The target was a KTSC domain-containing protein from Mesorhizobium.

Target sequence: MPSTVIQSINYDPATRTLSVWFVPSGNRYDFNDVPPQTYAAFRKAWSKGRFFNAFIRDRYSYHLVEQSPSG

Starting minibinder sequence: NNQKLIYRKMSLREIQEVFEKIFRAVVRILRRRGKLSSLPKDFKLIFAFEIFDKLAEEGIPPTEETVEYYLDKLLN

Predicted structure:
């Protein structure tokens, strides 16, 4: 049973890209066009999961970052 | 207190079983509403975690009805 679903977050201000890593999968999703103030609030949030559901999940487009190299 | 009987002193295995039950209910509800294919499994796990936490805090059994009630709160 996980203690949290969101493992970590990171933000690239040059591209305005928020990266979110999930457990137990280890998957990373990149969210597009995220304002820096949204990232700042996310980092300070008491509950990363509640913040994600309220302010990230349905507000920004995203994609799963593929981890497998082609050969 | 009787209000939290279901969740009091649960083993790790029992916690996992309740979480799985909630997750499966979340999937069933999202499918009924035509929202299942639009969300990755990872995002659905957040719903299950938040619902588990709320039900445990309030001592509420994890039924389809109680899961749906709190899922509605999250989808708003």
């Amino acid at each position: 049973m996980p203690s949290t679903v969101i493992q970590s977050i990171n933000y690239d201000p040059a591209t305005r890209t928020l990266s979110v890593w999930f457990v137990p999968s280890g998957n990373r999703y990149d969210f597009n066009d995220v304002p820096p103030q949204t990232y700042a609030a996310f980092r300070k949030a008491w509950s990363k999961g509640r913040f994600f559901n309220a302010f990230i999940r349905d507000r920004y487009s995203y994609h799963l970052v593929e981890q497998s190299p082609s050969g | 207190n009787n209000q939290k009987l279901i969740y009091r002193k649960m083993s790790l295995r029992e916690i996992q079983e309740v979480f799985e039950k909630i997750f499966r209910a979340v999937v069933r509800i999202l499918r009924r509403r035509g929202k299942l294919s639009s969300l990755p499994k990872d995002f659905k796990l957040i719903f299950a975690f938040e619902i588990f936490d709320k039900l445990a805090e309030e001592g509420i059994p994890p039924t389809e009805e109680t899961v749906e009630y709190y899922l509605d709160k999250l989808l708003n």

Every structure and binding effect described here was predicted by computation, and none was measured.

The first trial swapped binder glutamate 50 to phenylalanine and lysine 54 to glutamate; predicted binding dropped. Glu50, on helix 3, had formed a salt bridge with target Arg50 and hydrogen bonds to that residue's backbone and to target Ser47, while Lys54 had no steady partner. The variant could not be placed reliably and was set aside. Losing the polar links of Glu50 may have hurt, but neither swap was tested alone.

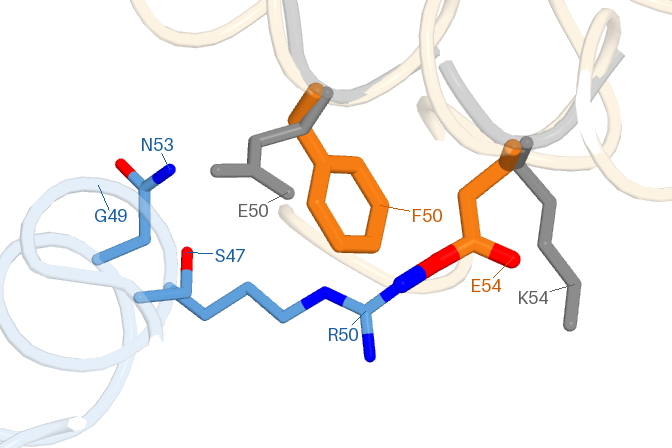
Glutamate 50 to phenylalanine and lysine 54 to glutamate, with old side chains gray, new ones orange, and target Ser47, Gly49, Arg50 and Asn53 blue. Each close-up shows one of several predicted models, with close polar atoms joined by dashes; the discussion ignores those that don't recur across predictions.

Next came leucine 74 to isoleucine; relative to the parent sequence, the best design so far, modelled binding was about unchanged. Leu74, on helix 4, had only grazed target Asn53 and Arg57. Isoleucine packed against the former and made a backbone hydrogen bond to the latter, while the salt bridge to target Arg50 passed from binder Glu50 to Glu57. The parent sequence stood.

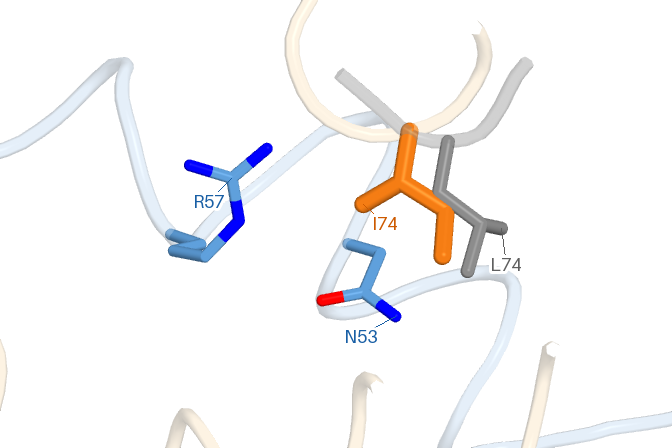
Leucine 74 to isoleucine, beside target Asn53 and Arg57.

With leucine 12 swapped to glutamate and isoleucine 46 to valine, the binder was predicted to bind far better. The smaller Val46, on helix 3, still sat against target Val5, Phe22, Gly49 and Phe52 but no longer reached Ile6. Position 12, on helix 2, had no steady contact either way, though binder Gln16 gained a hydrogen bond to the backbone of target Met1. The contacts did not reveal which swap mattered, and both were carried forward.

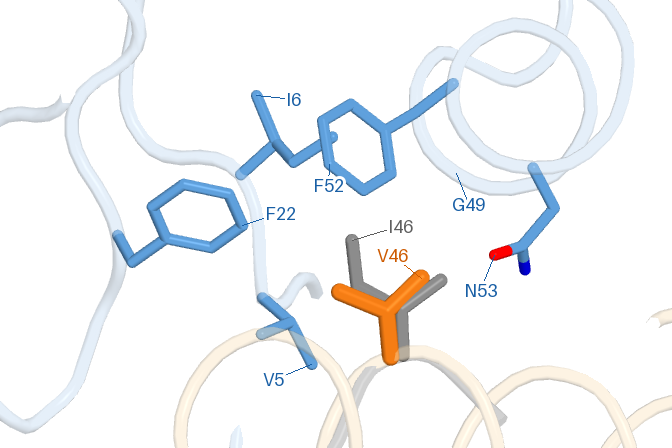
Isoleucine 46 to valine, among target Val5, Ile6, Phe22, Gly49 and Phe52.

The complex bearing leucine 39 to tyrosine was computed to be tighter than that of the parent sequence. This loop leucine had lacked a steady contact, whereas tyrosine lay against target Arg57, plausibly because an aromatic ring suits arginine's flat, charged end. Binder Leu74 also reached target Asn53, while binder Pro40 left target Tyr62. The swap was kept.

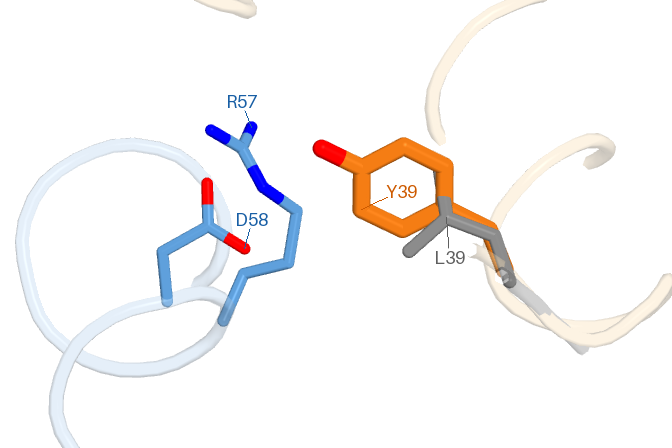
Leucine 39 to tyrosine, near target Arg57 and Asp58.

Leucine 75 to threonine was tried; binding held steady in the model. Both side chains merely brushed target Arg57 from helix 4, so little seemed to be at stake. Leucine stayed.

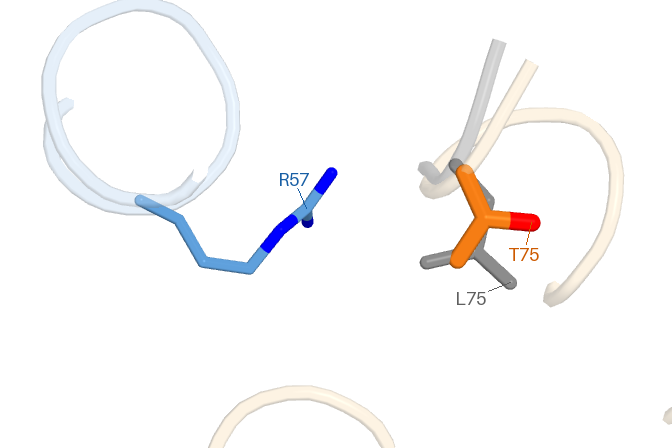
Leucine 75 to threonine, beside target Arg57.

For phenylalanine 47 to tyrosine, predicted binding deteriorated sharply relative to the parent sequence. This helix 3 ring still packed against target Asn53 and Arg57 and added a hydrogen bond to the arginine, although binder Leu74 lost its contact with the asparagine. Those changes hardly explained so large a fall; the hydroxyl may have been costly to bury. Phenylalanine remained.

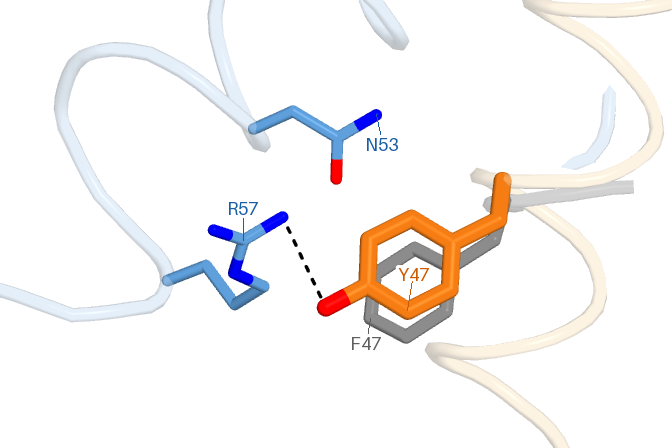
Phenylalanine 47 to tyrosine, with target Asn53 and Arg57.

When phenylalanine 43 was swapped to glutamate, the binder was expected to bind far worse. From helix 3, Phe43 had nestled among target Phe22, Tyr29, Phe31, Phe52, Arg57 and Tyr62. Glutamate gave no dependable bound arrangement and was dropped. A charge was probably a poor substitute for a ring in this largely aromatic pocket.

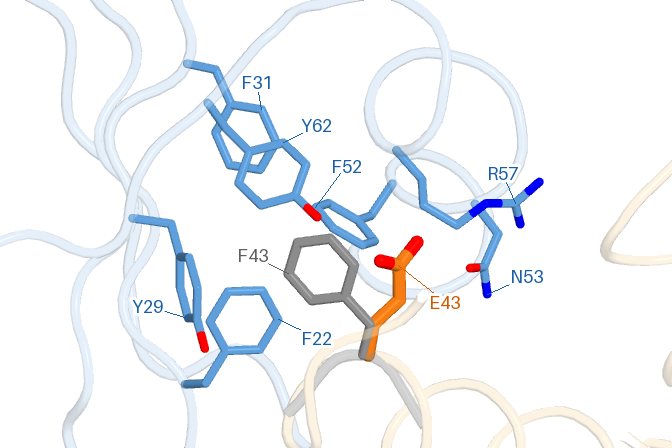
Phenylalanine 43 to glutamate, laid onto the earlier pose among target Phe22, Tyr29, Phe31, Phe52 and Tyr62.

The complex carrying phenylalanine 47 to glutamine and phenylalanine 49 to tryptophan was predicted to be much looser. Binder Phe47 had rested on target Asn53 and Arg57, and Phe49, also on helix 3, on target Met1, Ser3, Thr4 and Val5. The variant's placement was uncertain, leaving added polarity at 47 and added bulk at 49 as possible causes. Neither swap was kept.

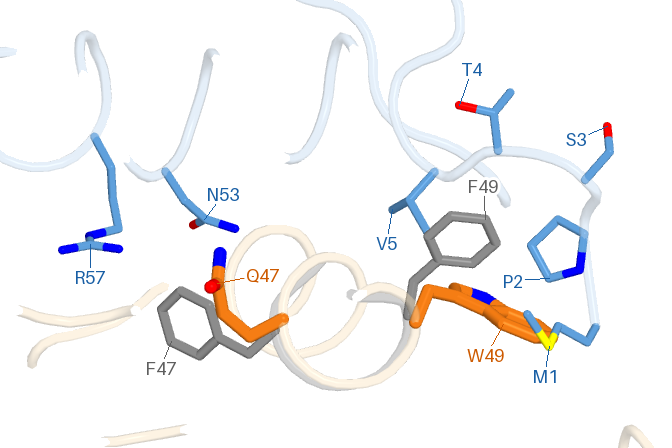
Phenylalanine 47 to glutamine and phenylalanine 49 to tryptophan, laid onto the earlier pose with target Met1 through Val5, Asn53 and Arg57.

Glutamate 12 to tyrosine was tried; computed binding stayed about level. Either residue scarcely reached target Met1, and a new hydrogen bond from binder Tyr39 to target Asp58 brought no evident benefit. Glutamate was retained.

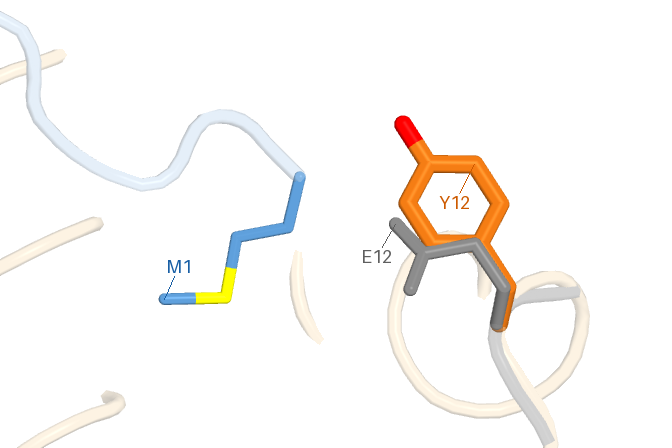
Glutamate 12 to tyrosine, near target Met1.

Leucine 74 to isoleucine came up again; relative to the current parent sequence, predicted binding improved. Both residues packed against target Asn53 and made a backbone hydrogen bond to target Arg57. Elsewhere, binder Tyr39 gained packing and a hydrogen bond with target Asp58, and the binder's Val46 backbone bonded to target Asn53, though binder Phe43 lost touch with target Arg57. The swap was kept, and its earlier neutrality suggested that its value depended on the surrounding sequence.

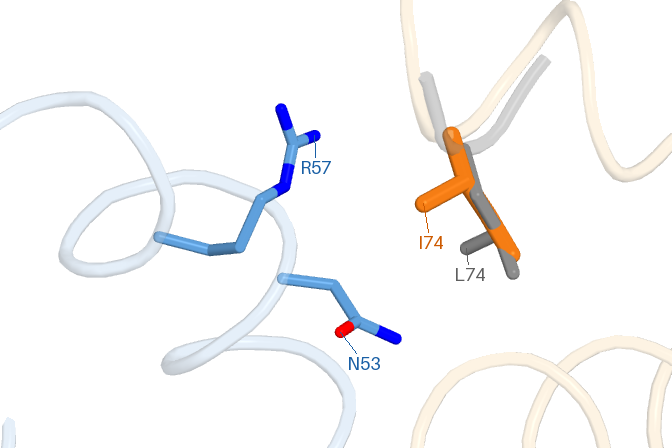
Leucine 74 to isoleucine, with target Asn53 and Arg57.

With aspartate 42 swapped to alanine and phenylalanine 47 to glutamate, the binder was modelled to bind far worse. Asp42, on helix 3, had hydrogen-bonded to target Ser25, Asn27 and Tyr29; alanine kept only the packing against target Phe22. Glu47 traded packing for a salt bridge with target Arg57, and binder Tyr39 let go of target Asp58. Either swap could have done the damage, and both were discarded.

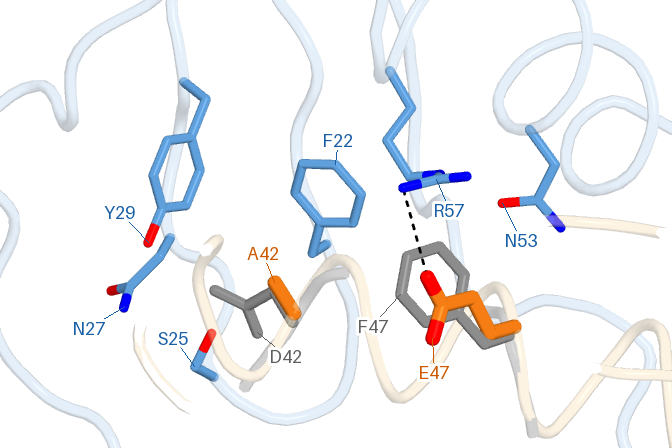
Aspartate 42 to alanine and phenylalanine 47 to glutamate, with target Phe22, Ser25, Asn27, Tyr29, Asn53 and Arg57.

The complex bearing isoleucine 15 to lysine and phenylalanine 47 to methionine was predicted to be tighter. Lys15, on helix 2, leaned on target Met1 as isoleucine had. Met47 only skimmed target Asn53 and Arg57, but binder Phe43 regained that arginine and binder Gln16 packed against target Met1. A flexible, nonpolar residue at 47 may have let its neighbours settle, though the swaps were not separated. Both joined the parent sequence.

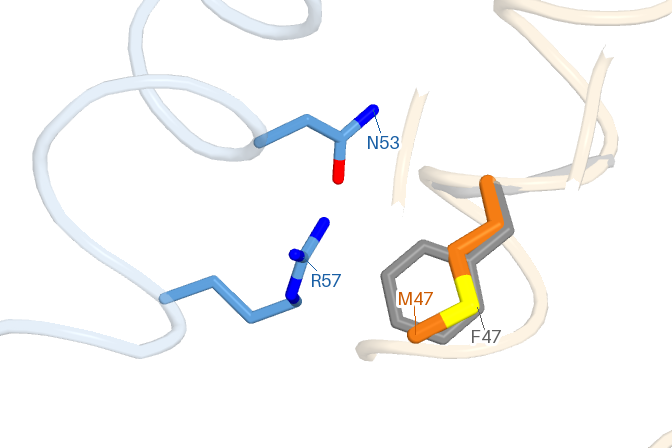
Phenylalanine 47 to methionine, beside target Asn53 and Arg57.

Phenylalanine 49 to glutamine was tried with glutamate 50 to aspartate; modelled binding fell. Gln49 kept target Val5 but lost Met1, Ser3 and Thr4. Asp50 still engaged target Arg50 and Asn53, even adding a salt bridge, but binder Lys54 and Val46 lost their respective contacts with those residues. The sparser contacts may have outweighed the new bridge, and neither swap was adopted.

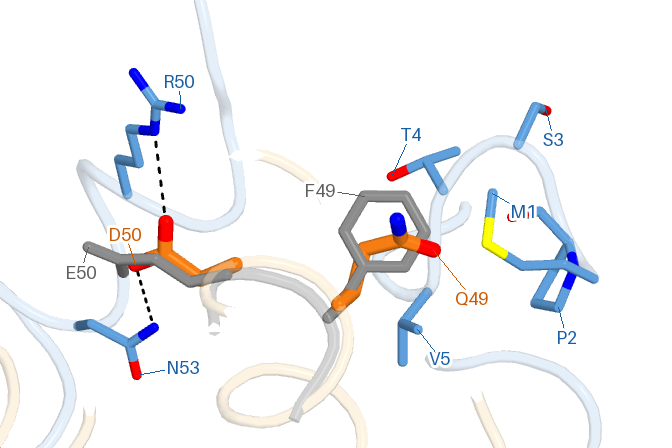
Phenylalanine 49 to glutamine and glutamate 50 to aspartate, with target Met1 through Val5, Arg50 and Asn53.

For proline 40 to leucine, computed binding weakened relative to the parent sequence. Both residues touched target Tyr29 and Tyr62, but packing was lost between binder Tyr39 and target Asp58, and between binder Val46 and target Phe52. Proline, which stayed, perhaps held the loop in a useful shape.

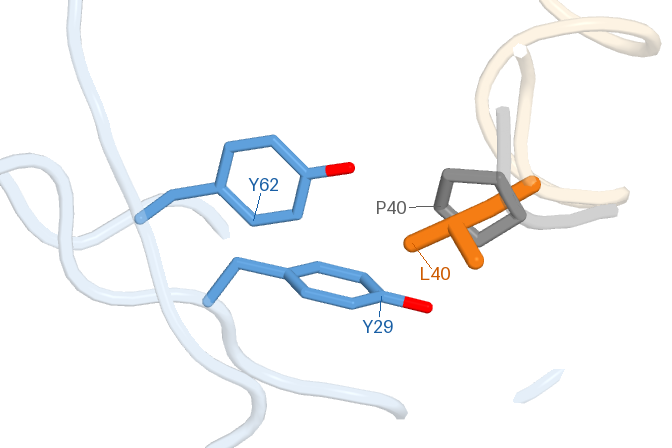
Proline 40 to leucine, against target Tyr29 and Tyr62.

When glutamate 12 was swapped to isoleucine and phenylalanine 43 to tyrosine, the binder was predicted to bind much worse. No trustworthy pose emerged, and both swaps were dropped. Position 12 had hardly met the target and had tolerated tyrosine, so the likelier, though unproven, cause was a hydroxyl entering the aromatic pocket that Phe43 had filled.

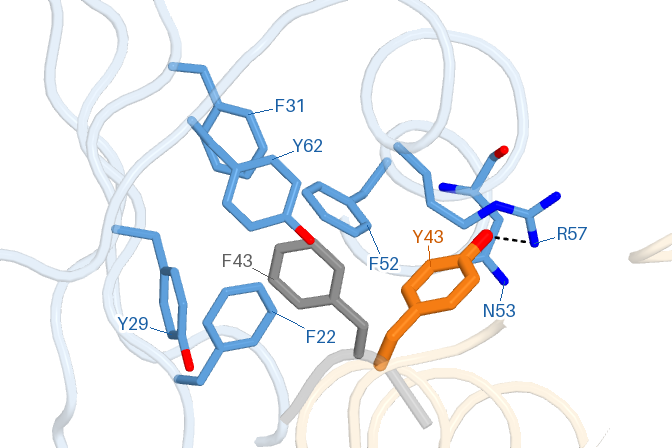
Phenylalanine 43 to tyrosine, among target Phe22, Tyr29, Phe31, Phe52 and Tyr62.

The complex carrying phenylalanine 49 to glutamate was computed to be about as tight as that of the parent sequence. Glutamate packed against target Thr4 and Val5 and hydrogen-bonded to Thr4 and the Val5 backbone. These bonds may have offset the contacts with target Met1 lost here and at binder Gln16 and Phe19. Phenylalanine was retained.

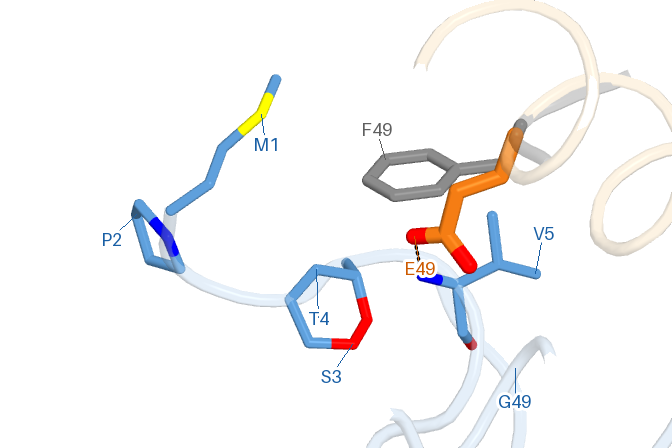
Phenylalanine 49 to glutamate, with target Met1 through Val5 and Gly49.

Leucine 75 to tyrosine was tried; predicted binding dropped steeply. The ring pressed against target Arg57, which leucine had only brushed. Binder Val46 lost its packing with target Phe52, and both it and binder Glu50 lost hydrogen bonds to target Asn53, although Glu50 gained a salt bridge with target Arg50. Since threonine had been tolerated, the extra bulk may have shifted helix 3. The swap was not kept.

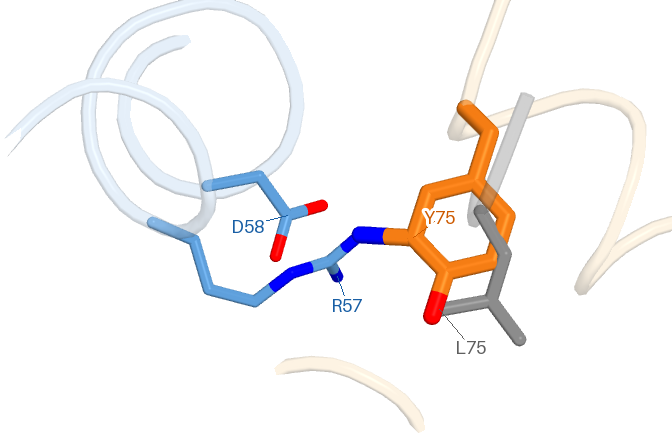
Leucine 75 to tyrosine, near target Arg57 and Asp58.

The best design overall, predicted to bind far better than the start, carried Glu12, Lys15, Tyr39, Val46, Met47 and Ile74.

Final sequence: NNQKLIYRKMSEREKQEVFEKIFRAVVRILRRRGKLSSYPKDFKLVMAFEIFDKLAEEGIPPTEETVEYYLDKILN

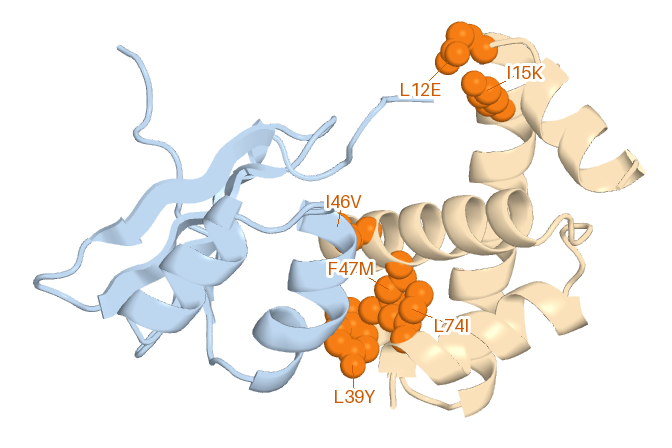
The whole final complex, with the target pale blue, the binder pale orange and side chains that differ from the start as orange spheres.

The predictions favored an interface built on binder helix 3, with phenylalanine at 43 in the target's aromatic pocket, a compact hydrophobic residue such as valine at 46, and aspartate at 42 facing target Ser25, Asn27 and Tyr29. Glutamate at 50 met target Arg50 and Asn53, although the evidence for 42, 46 and 50 came only from paired swaps. Around this core, the models preferred tyrosine at 39, proline at 40, a nonpolar side chain at 47 and, in the later background, isoleucine at 74. Binder Lys15, Gln16 and Phe19 covered target Met1, and position 49 accepted either phenylalanine or glutamate.

The predictions disfavored every variant with a charge or added polar group at 43 or 47, as well as a bulky ring at 75. An extra hydrogen bond, salt bridge or packing contact with target Arg57 was not in itself a sign of better predicted binding.